Student: Which surface of the target does this nanobody cover?

Tutor: A helical face of a focadhesin-like protein from birds (Neognathae), plus the loop ending the chain shown. Every structure and binding verdict here comes from computation, not experiment.

Student: The target is: MLGSMPKLRAITLRLMTSLWERQDRIYPELQKYLVMSDTPSLSVDKDAQWEKLIAKAACIRDICRKRPYQHGADMLAAISQVLNECTKPDQASPAAIVLEGLRALCEAEVVSI

The starting nanobody, numbered sequentially rather than by an antibody scheme, is: QVQLQESGGGLVAAGGSLRLSCAASGNTFGINRMGWYRQAPGKERELVASISRRGIAYYADSVKGRFTISRDNAKNTVYLAMASLKPEDTAVYYCAASRFKIKFGGYLKLVPGWYWGQGTQVTVSS

Here is the predicted structure of the unmutated complex.
């Protein structure tokens, strides 16, 4: 259900990211929302999809910065997913945000080039 | 393709010490982090400590100040020195090694590589 409502999913991700920043034990539930597949809807709201993508990218970046060793490997798949969704020039901001997350993982040496 | 061999587990009294070792063999080129996870009965596996090739270490809050991770890159071996052991440290300790690499070829490609040992039991008696 939430996968077909991108505006609600964006709000939910922002809320859960804020809660997770206070308590890492929230992470399993947050990760479930983060990797949840989108369900096709009868109409596409591009602004809502962009808000969802931004919220997802920011969540990934924050996890990579704060808990790179605990959760960083999980975030590699999420980073790849976001970058695959950002194929157009007007989607540069979500891509830049997740690349900040990838940078944090490289600095922590969770991943190498 | 990478084999991890753990040693050093056993039974020890509370307040005691143990030193775990884990040697990596096989195709070890490109391993970037090595470390230790543990799993107590009925609990989820948790990261205890890890260390990069260049020596950047991470410790879980529960073991900071008591455990020290170190690495001998020439031997592809990681060590966990455990001091001031408590009964709550009782768990199966698993060695882990990661080789995650970014390849650029017109698009981002992640090369997966996560390897595990078979585990060694550490039991701390009260």
């Amino acid at each position: 259900m939430l996968g077909s409502m991108p505006k609600l999913r964006a709000i939910t991700l922002r809320l859960m990211t804020s809660l997770w920043e206070r308590q890492d034990r929230i992470y399993p539930e947050l990760q479930k929302y983060l990797v949840m597949s989108d369900t096709p809807s009868l109409s596409v709201d591009k602004d809502a999809q962009w808000e969802k993508l931004i919220a997802k990218a920011a969540c990934i970046r924050d996890i990579c910065r704060k808990r790179p060793y605990q959760h960083g490997a999980d975030m590699l798949a999420a980073i790849s997913q976001v970058l695959n969704e950002c194929t157009k020039p007007d989607q540069a901001s979500p891509a830049a945000i997740v690349l900040e997350g990838l940078r944090a993982l490289c600095e922590a040496e969770v991943v190498s080039i | 393709q990478v084999q991890l061999q753990e040693s050093g587990g056993g039974l020890v009294a509370a307040g005691g010490s143990l030193r775990l070792s884990c040697a990596a063999s096989g195709n070890t080129f490109g391993i970037n982090r090595m470390g230790w996870y543990r799993q107590a009965p009925g609990k989820e596996r948790e990261l205890v400590a890890s260390i990069s090739r260049r020596g950047i270490a991470y410790y879980a809050d529960s073991v900071k100040g008591r455990f020290t991770i170190s690495r001998d890159n020439a031997k592809n071996t990681v060590y966990l020195a455990m001091a001031s052991l408590k009964p709550e440290d009782t768990a199966v300790y698993y060695c882990a090694a990661s080789r995650f690499k970014i390849k650029f070829g017109g698009y981002l490609k992640l090369v997966p590589g996560w390897y595990w040992g078979q585990g060694t039991q550490v039991t701390v008696s009260s």

Compare the nanobody edit Phe104Asp with the start: which is predicted to bind more tightly?

Tutor: The start, which stays as the current lead. Phe104 in CDR3 rests against the target's Ile113, and with aspartate no reliable pose emerges. A charge probably suits that greasy neighbor poorly.

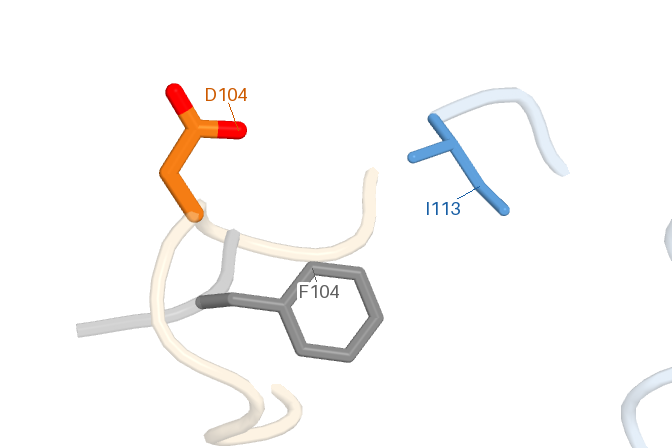
Phe104Asp beside the target's Ile113, with the old side chain gray, the new one orange and target residues blue. Throughout, dashed lines are the polar contacts of just the one model drawn; the text counts only contacts that most of the models share.

Student: True or false: Ile56Lys strengthens predicted binding.

Tutor: True, and it becomes the current lead. In CDR2, isoleucine only grazes the target's Tyr69 and Glu109. Lysine hydrogen-bonds to the target's Glu107 backbone and lies against Ala108 and Glu109, so length and positive charge seem to suit this acidic stretch.

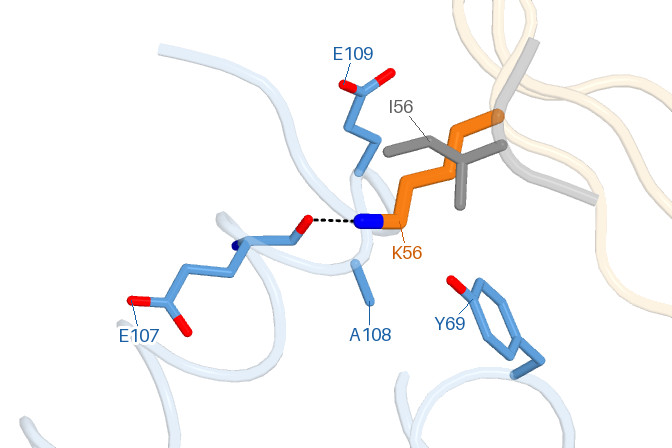
Ile56Lys with the target's Tyr69, Glu107, Ala108 and Glu109.

Student: Is Pro112Arg an upgrade or a downgrade?

Tutor: A predicted upgrade, so we keep it. This CDR3 proline has no lasting contact, whereas arginine reaches the target's Ala73, packing against it and hydrogen-bonding to its backbone. That added reach may explain the gain.

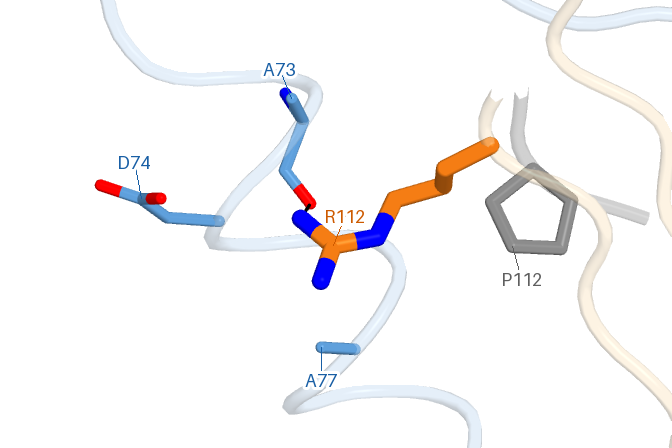
Pro112Arg near the target's Ala73, Asp74 and Ala77.

Student: Judge Arg33Phe: does predicted binding drop?

Tutor: Yes, steeply. Arg33 in CDR1 touches the target's Tyr69, Glu109 and Val110 and hydrogen-bonds to the Ala108 backbone. Phenylalanine's ring cannot donate that bond, and the variant finds no convincing placement.

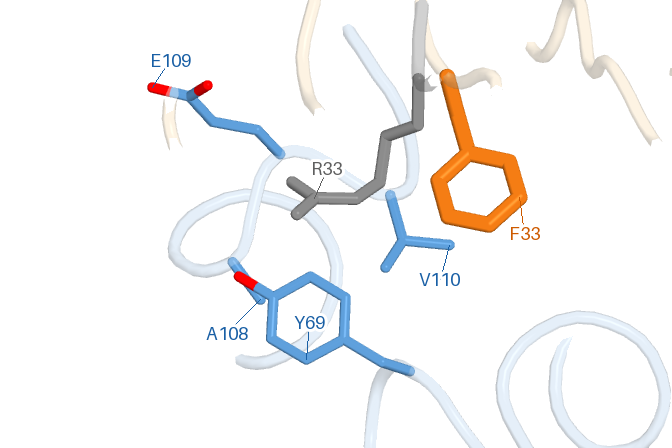
Arg33Phe with the target's Tyr69, Ala108, Glu109 and Val110.

Student: Do Lys56Arg, Lys101Leu, Ile102Leu and Arg112Leu together make a stronger binder?

Tutor: No, a weaker one in the prediction. Arg56 keeps lysine's contacts, while position 101 loses its faint ones. The nanobody's residue 102 gives up its backbone pairing with the target's Ser112 and shifts from Leu76, Leu102 and Val111 to Ile113. Its residue 112 trades the bond to the target's Ala73 for packing on Leu76. No single edit can be blamed.

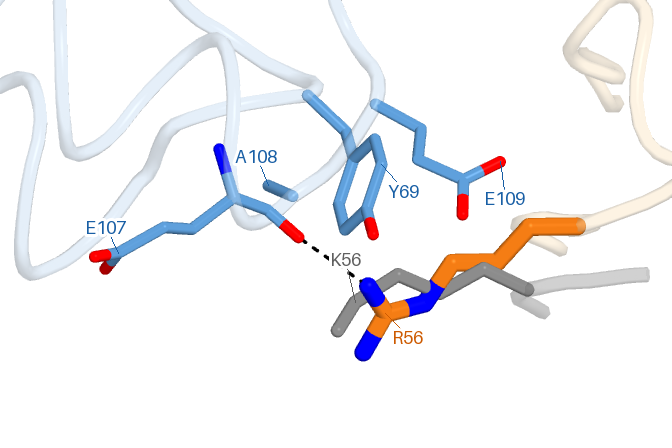
Lys56Arg with the target's Tyr69, Glu107, Ala108 and Glu109.

Student: Which should bind more tightly, Phe100His or the current lead?

Tutor: Neither; they look equivalent in the model, so Phe100 stays. Both CDR3 residues sit against the target's Ala73, Leu76, Val110 and Val111 and pair backbones with Ser112. A more polar ring apparently serves too.

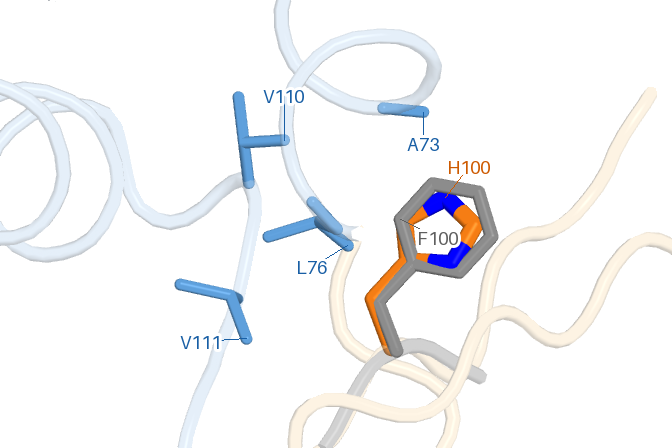
Phe100His among the target's Ala73, Leu76, Val110 and Val111.

Student: True or false: Arg54Glu improves binding.

Tutor: False; predicted binding weakens. Arg54 in CDR2 forms a salt bridge with the target's Glu109. Glutamate puts two negative charges close together instead, probably turning attraction into repulsion.

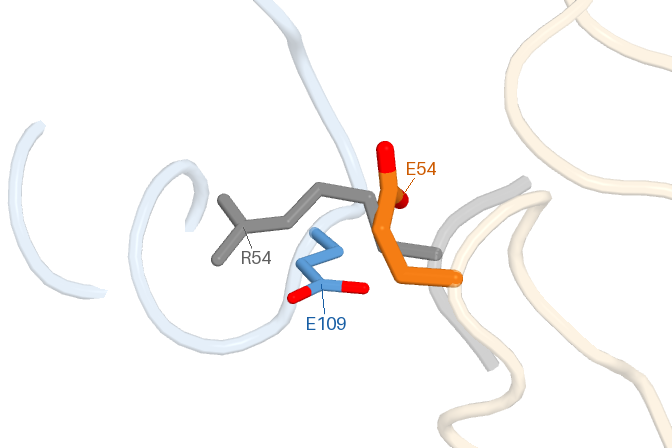
Arg54Glu beside the target's Glu109.

Student: Are Arg33Pro, Ser52Asp, Lys101Pro and Phe104Ala an upgrade or a downgrade?

Tutor: A large predicted downgrade, with no dependable pose. The design removes the side chains that bond to the target's Ala108 and Glu109, the ring against Ile113, and a lightly engaged lysine. Prolines may also distort the loops, but these effects cannot be separated.

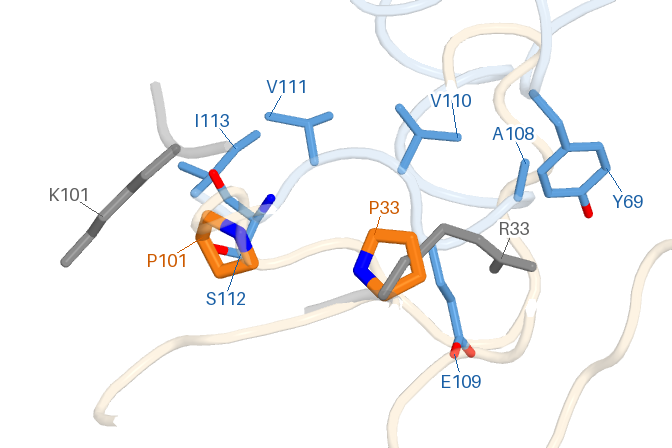
Arg33Pro and Lys101Pro, overlaid on the earlier pose, with the target's Tyr69 and Ala108 through Ile113.

Student: Does predicted binding drop with Lys56Tyr?

Tutor: Yes, sharply. Tyrosine only brushes the target's Glu109, losing lysine's bond to Glu107 and packing on Ala108. The nanobody's Asn32 also loses its bond to the target's Val110. As with isoleucine, an uncharged side chain seems a poorer match.

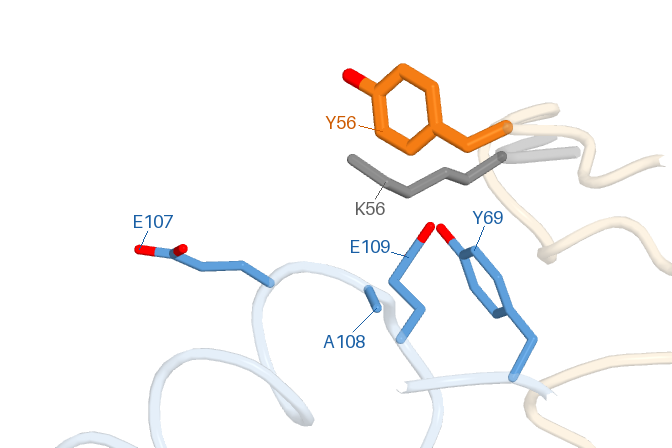
Lys56Tyr with the target's Tyr69, Glu107, Ala108 and Glu109.

Student: Is the Ser50Ile design a stronger binder?

Tutor: No, it is predicted to be far weaker and has no trustworthy pose. Ser50 in CDR2 hardly meets the target's Tyr69, so lost contacts don't explain this. Perhaps a branched side chain lacks room.

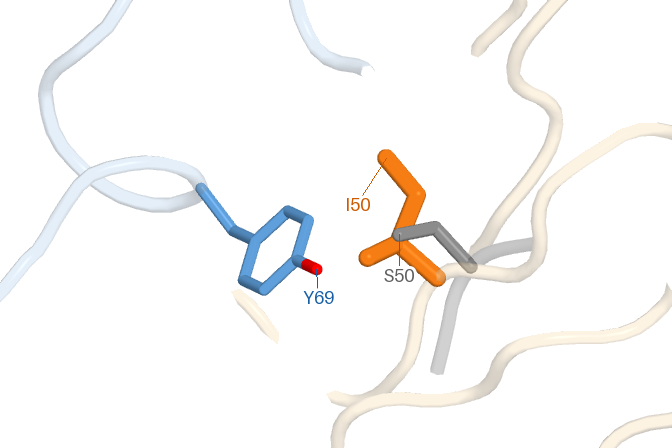
Ser50Ile near the target's Tyr69.

Student: Compare Tyr58Lys with the current lead: which is favored?

Tutor: The current lead, by a wide predicted margin. Tyr58 in CDR2 leans on the target's Tyr69 and hydrogen-bonds to Gln70. With lysine the placement is uncertain, perhaps because a flexible chain cannot replace that flat ring and hydroxyl.

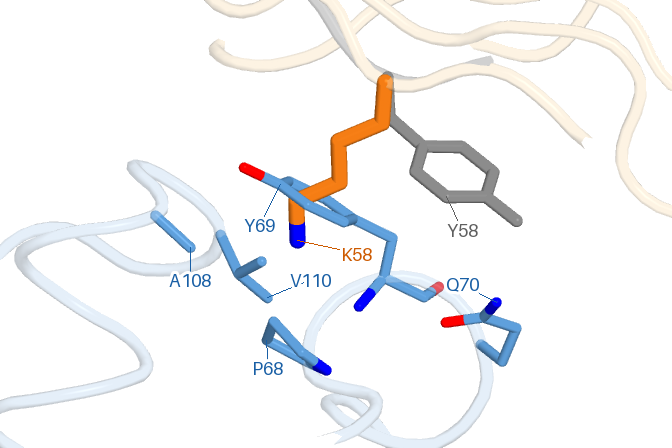
Tyr58Lys, overlaid on the earlier pose, near the target's Pro68, Tyr69 and Gln70.

Student: True or false: Asn32His, Ser50Gln, Arg54Glu and Phe100Val together strengthen binding.

Tutor: False; predicted binding is much weaker, with no settled pose. The edits replace the asparagine bonded to the target's Val110, enlarge the serine near Tyr69, reverse the charge facing Glu109 and remove the ring against Leu76. Arg54Glu hurts alone, but the others' shares are unknown.

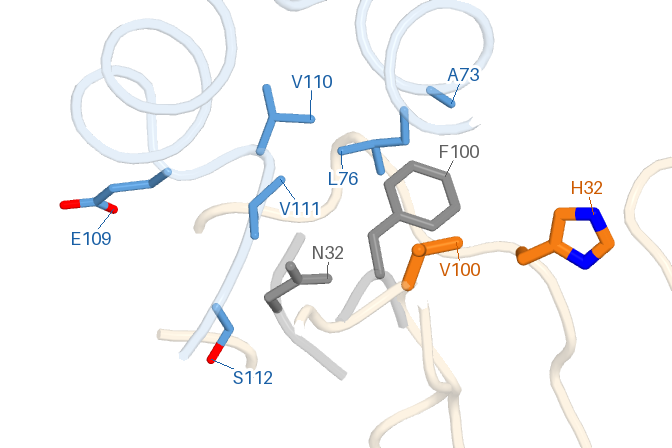
Phe100Val and Asn32His with the target's Ala73, Leu76 and Glu109 through Ser112.

Student: Is Leu108Phe an upgrade or a downgrade?

Tutor: Neither; a sideways move in the prediction, so leucine stays. Both CDR3 residues touch the target's Ser80 and Leu83 and bond through their backbone to Asn84. Phenylalanine also reaches Ile79, without evident benefit.

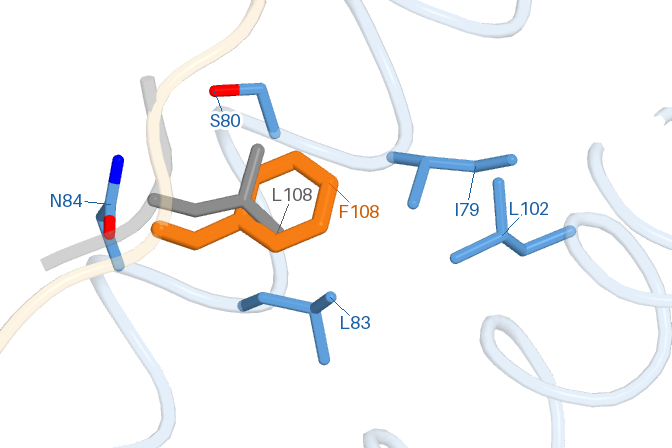
Leu108Phe with the target's Ile79, Ser80, Leu83, Asn84 and Leu102.

Student: Judge Arg33Asn: does binding fall?

Tutor: Yes, predicted binding falls. Asparagine hydrogen-bonds to the backbone of the target's Glu109 and Val110, but loses arginine's packing and its bond to Ala108. It fares better than phenylalanine, suggesting that hydrogen bonding helps while arginine's length or charge adds more.

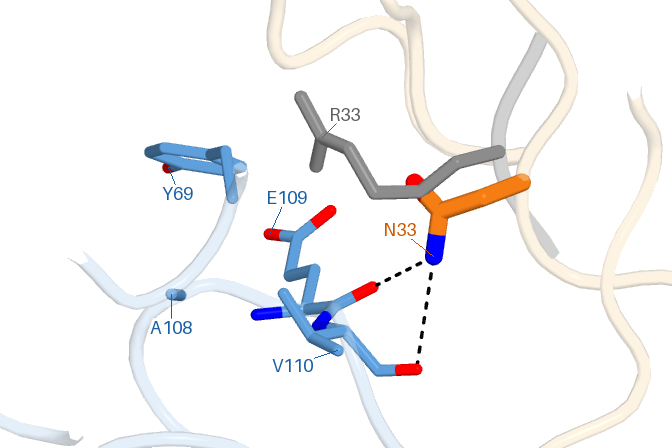
Arg33Asn with the target's Tyr69, Ala108, Glu109 and Val110.

Student: Do Arg53Ser, Ala57Thr, Ile102Met and Trp114Met make a stronger binder?

Tutor: Yes, stronger by prediction, and all four enter the current lead. Met102 keeps the backbone pairing with the target's Ser112 and packing on Leu76 and Leu102, exchanging Val111 for Ile79. The nanobody's Phe104 now also reaches the target's Leu83 and Leu102. Position 53 still has no stable contact, Thr57 skims the target's Tyr69, and position 114 loses a faint touch on Ala73. Better hydrophobic packing is plausible, but no edit earns individual credit.

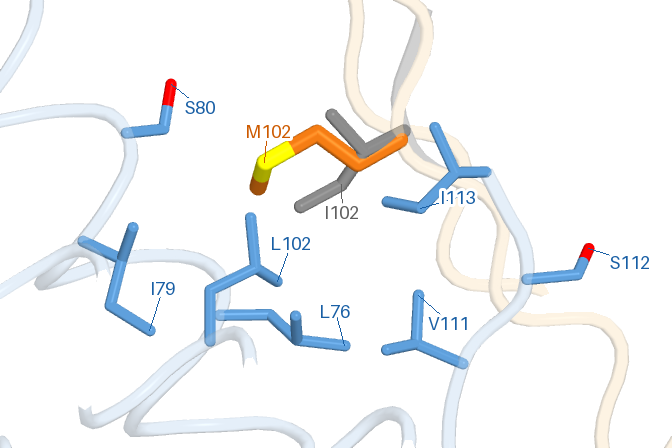
Ile102Met among the target's Leu76, Ile79, Leu102, Val111 and Ser112.

Student: Which should bind more tightly, the current lead or a design with Lys56Arg, Tyr58Ile, Phe100Met and Lys101Gln?

Tutor: The current lead, by far, in the prediction. The variant has no credible pose. It replaces the rings against the target's Tyr69 and Leu76, plus the lysines beside Glu109 and Ser112. Losing Tyr58 is a suspect, given Tyr58Lys, but remains unproven.

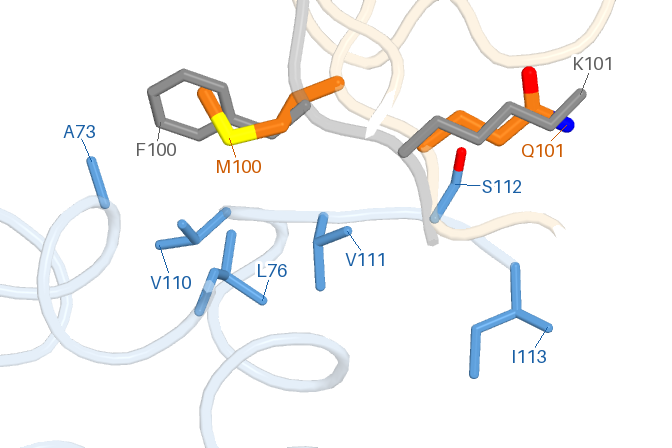
Phe100Met and Lys101Gln with the target's Ala73, Leu76 and Val110 through Ile113.

Student: True or false: Asn32Leu, Arg33Asp, Ser50Thr and Leu110Pro improve binding.

Tutor: False; predicted binding is far weaker, and the pose is unresolved. The side chains bonding to the target's Val110 and Ala108 go, as does the CDR3 leucine against Leu76 and Ala77. An acid near the target's Glu109 and extra bulk near Tyr69 could also contribute.

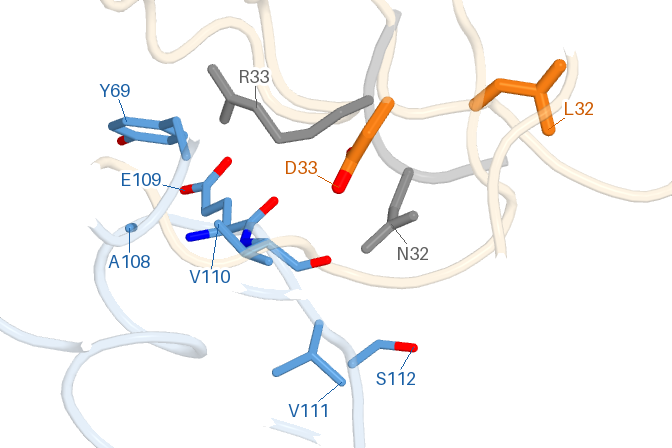
Arg33Asp and Asn32Leu, overlaid on the earlier pose, with the target's Tyr69 and Ala108 through Ser112.

Student: Is Asn32Trp an upgrade or a downgrade?

Tutor: A large predicted downgrade. Asn32 in CDR1 hydrogen-bonds to the target's Val110 backbone, whereas tryptophan holds no consistent contact. Neighboring Arg33 also loses its bond to the target's Ala108, suggesting that the bulk disturbs the loop's fit.

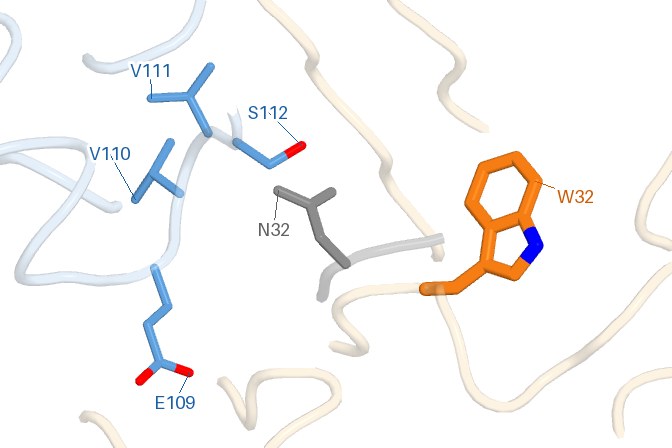
Asn32Trp near the target's Glu109, Val110, Val111 and Ser112.

Student: Which design is best overall?

Tutor: The one carrying Arg53Ser, Ile56Lys, Ala57Thr, Ile102Met, Pro112Arg and Trp114Met. It has a confidently modelled interface and is predicted to bind far better than the start: QVQLQESGGGLVAAGGSLRLSCAASGNTFGINRMGWYRQAPGKERELVASISSRGKTYYADSVKGRFTISRDNAKNTVYLAMASLKPEDTAVYYCAASRFKMKFGGYLKLVRGMYWGQGTQVTVSS

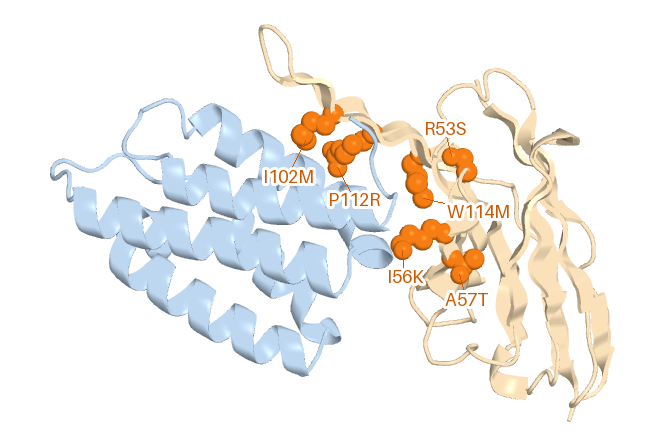
The final complex, with the target pale blue, the nanobody pale orange and side chains differing from the start as orange spheres.

Student: So what does this target want from a binder?

Tutor: Around the target's Glu107 to Val110, the predictions favor positive charges and hydrogen-bond donors: the nanobody's Asn32, Arg33, Ser52, Arg54 and Lys56. Beside the target's Tyr69 and Gln70, they favor Tyr58 and a small residue at 50.

Across the target's hydrophobic face, including Leu76, Ile79, Leu83 and Leu102, they favor a ring at nanobody position 100 and nonpolar side chains at 102, 104, 108 and 110. Positions 100 and 102 also pair backbones with the target's Ser112, while the nanobody's Arg112 reaches the target's Ala73.

The predictions argue against acids at nanobody positions 54 and 104, bulky aromatics at 32, 33 and 56, isoleucine at 50 and lysine at 58.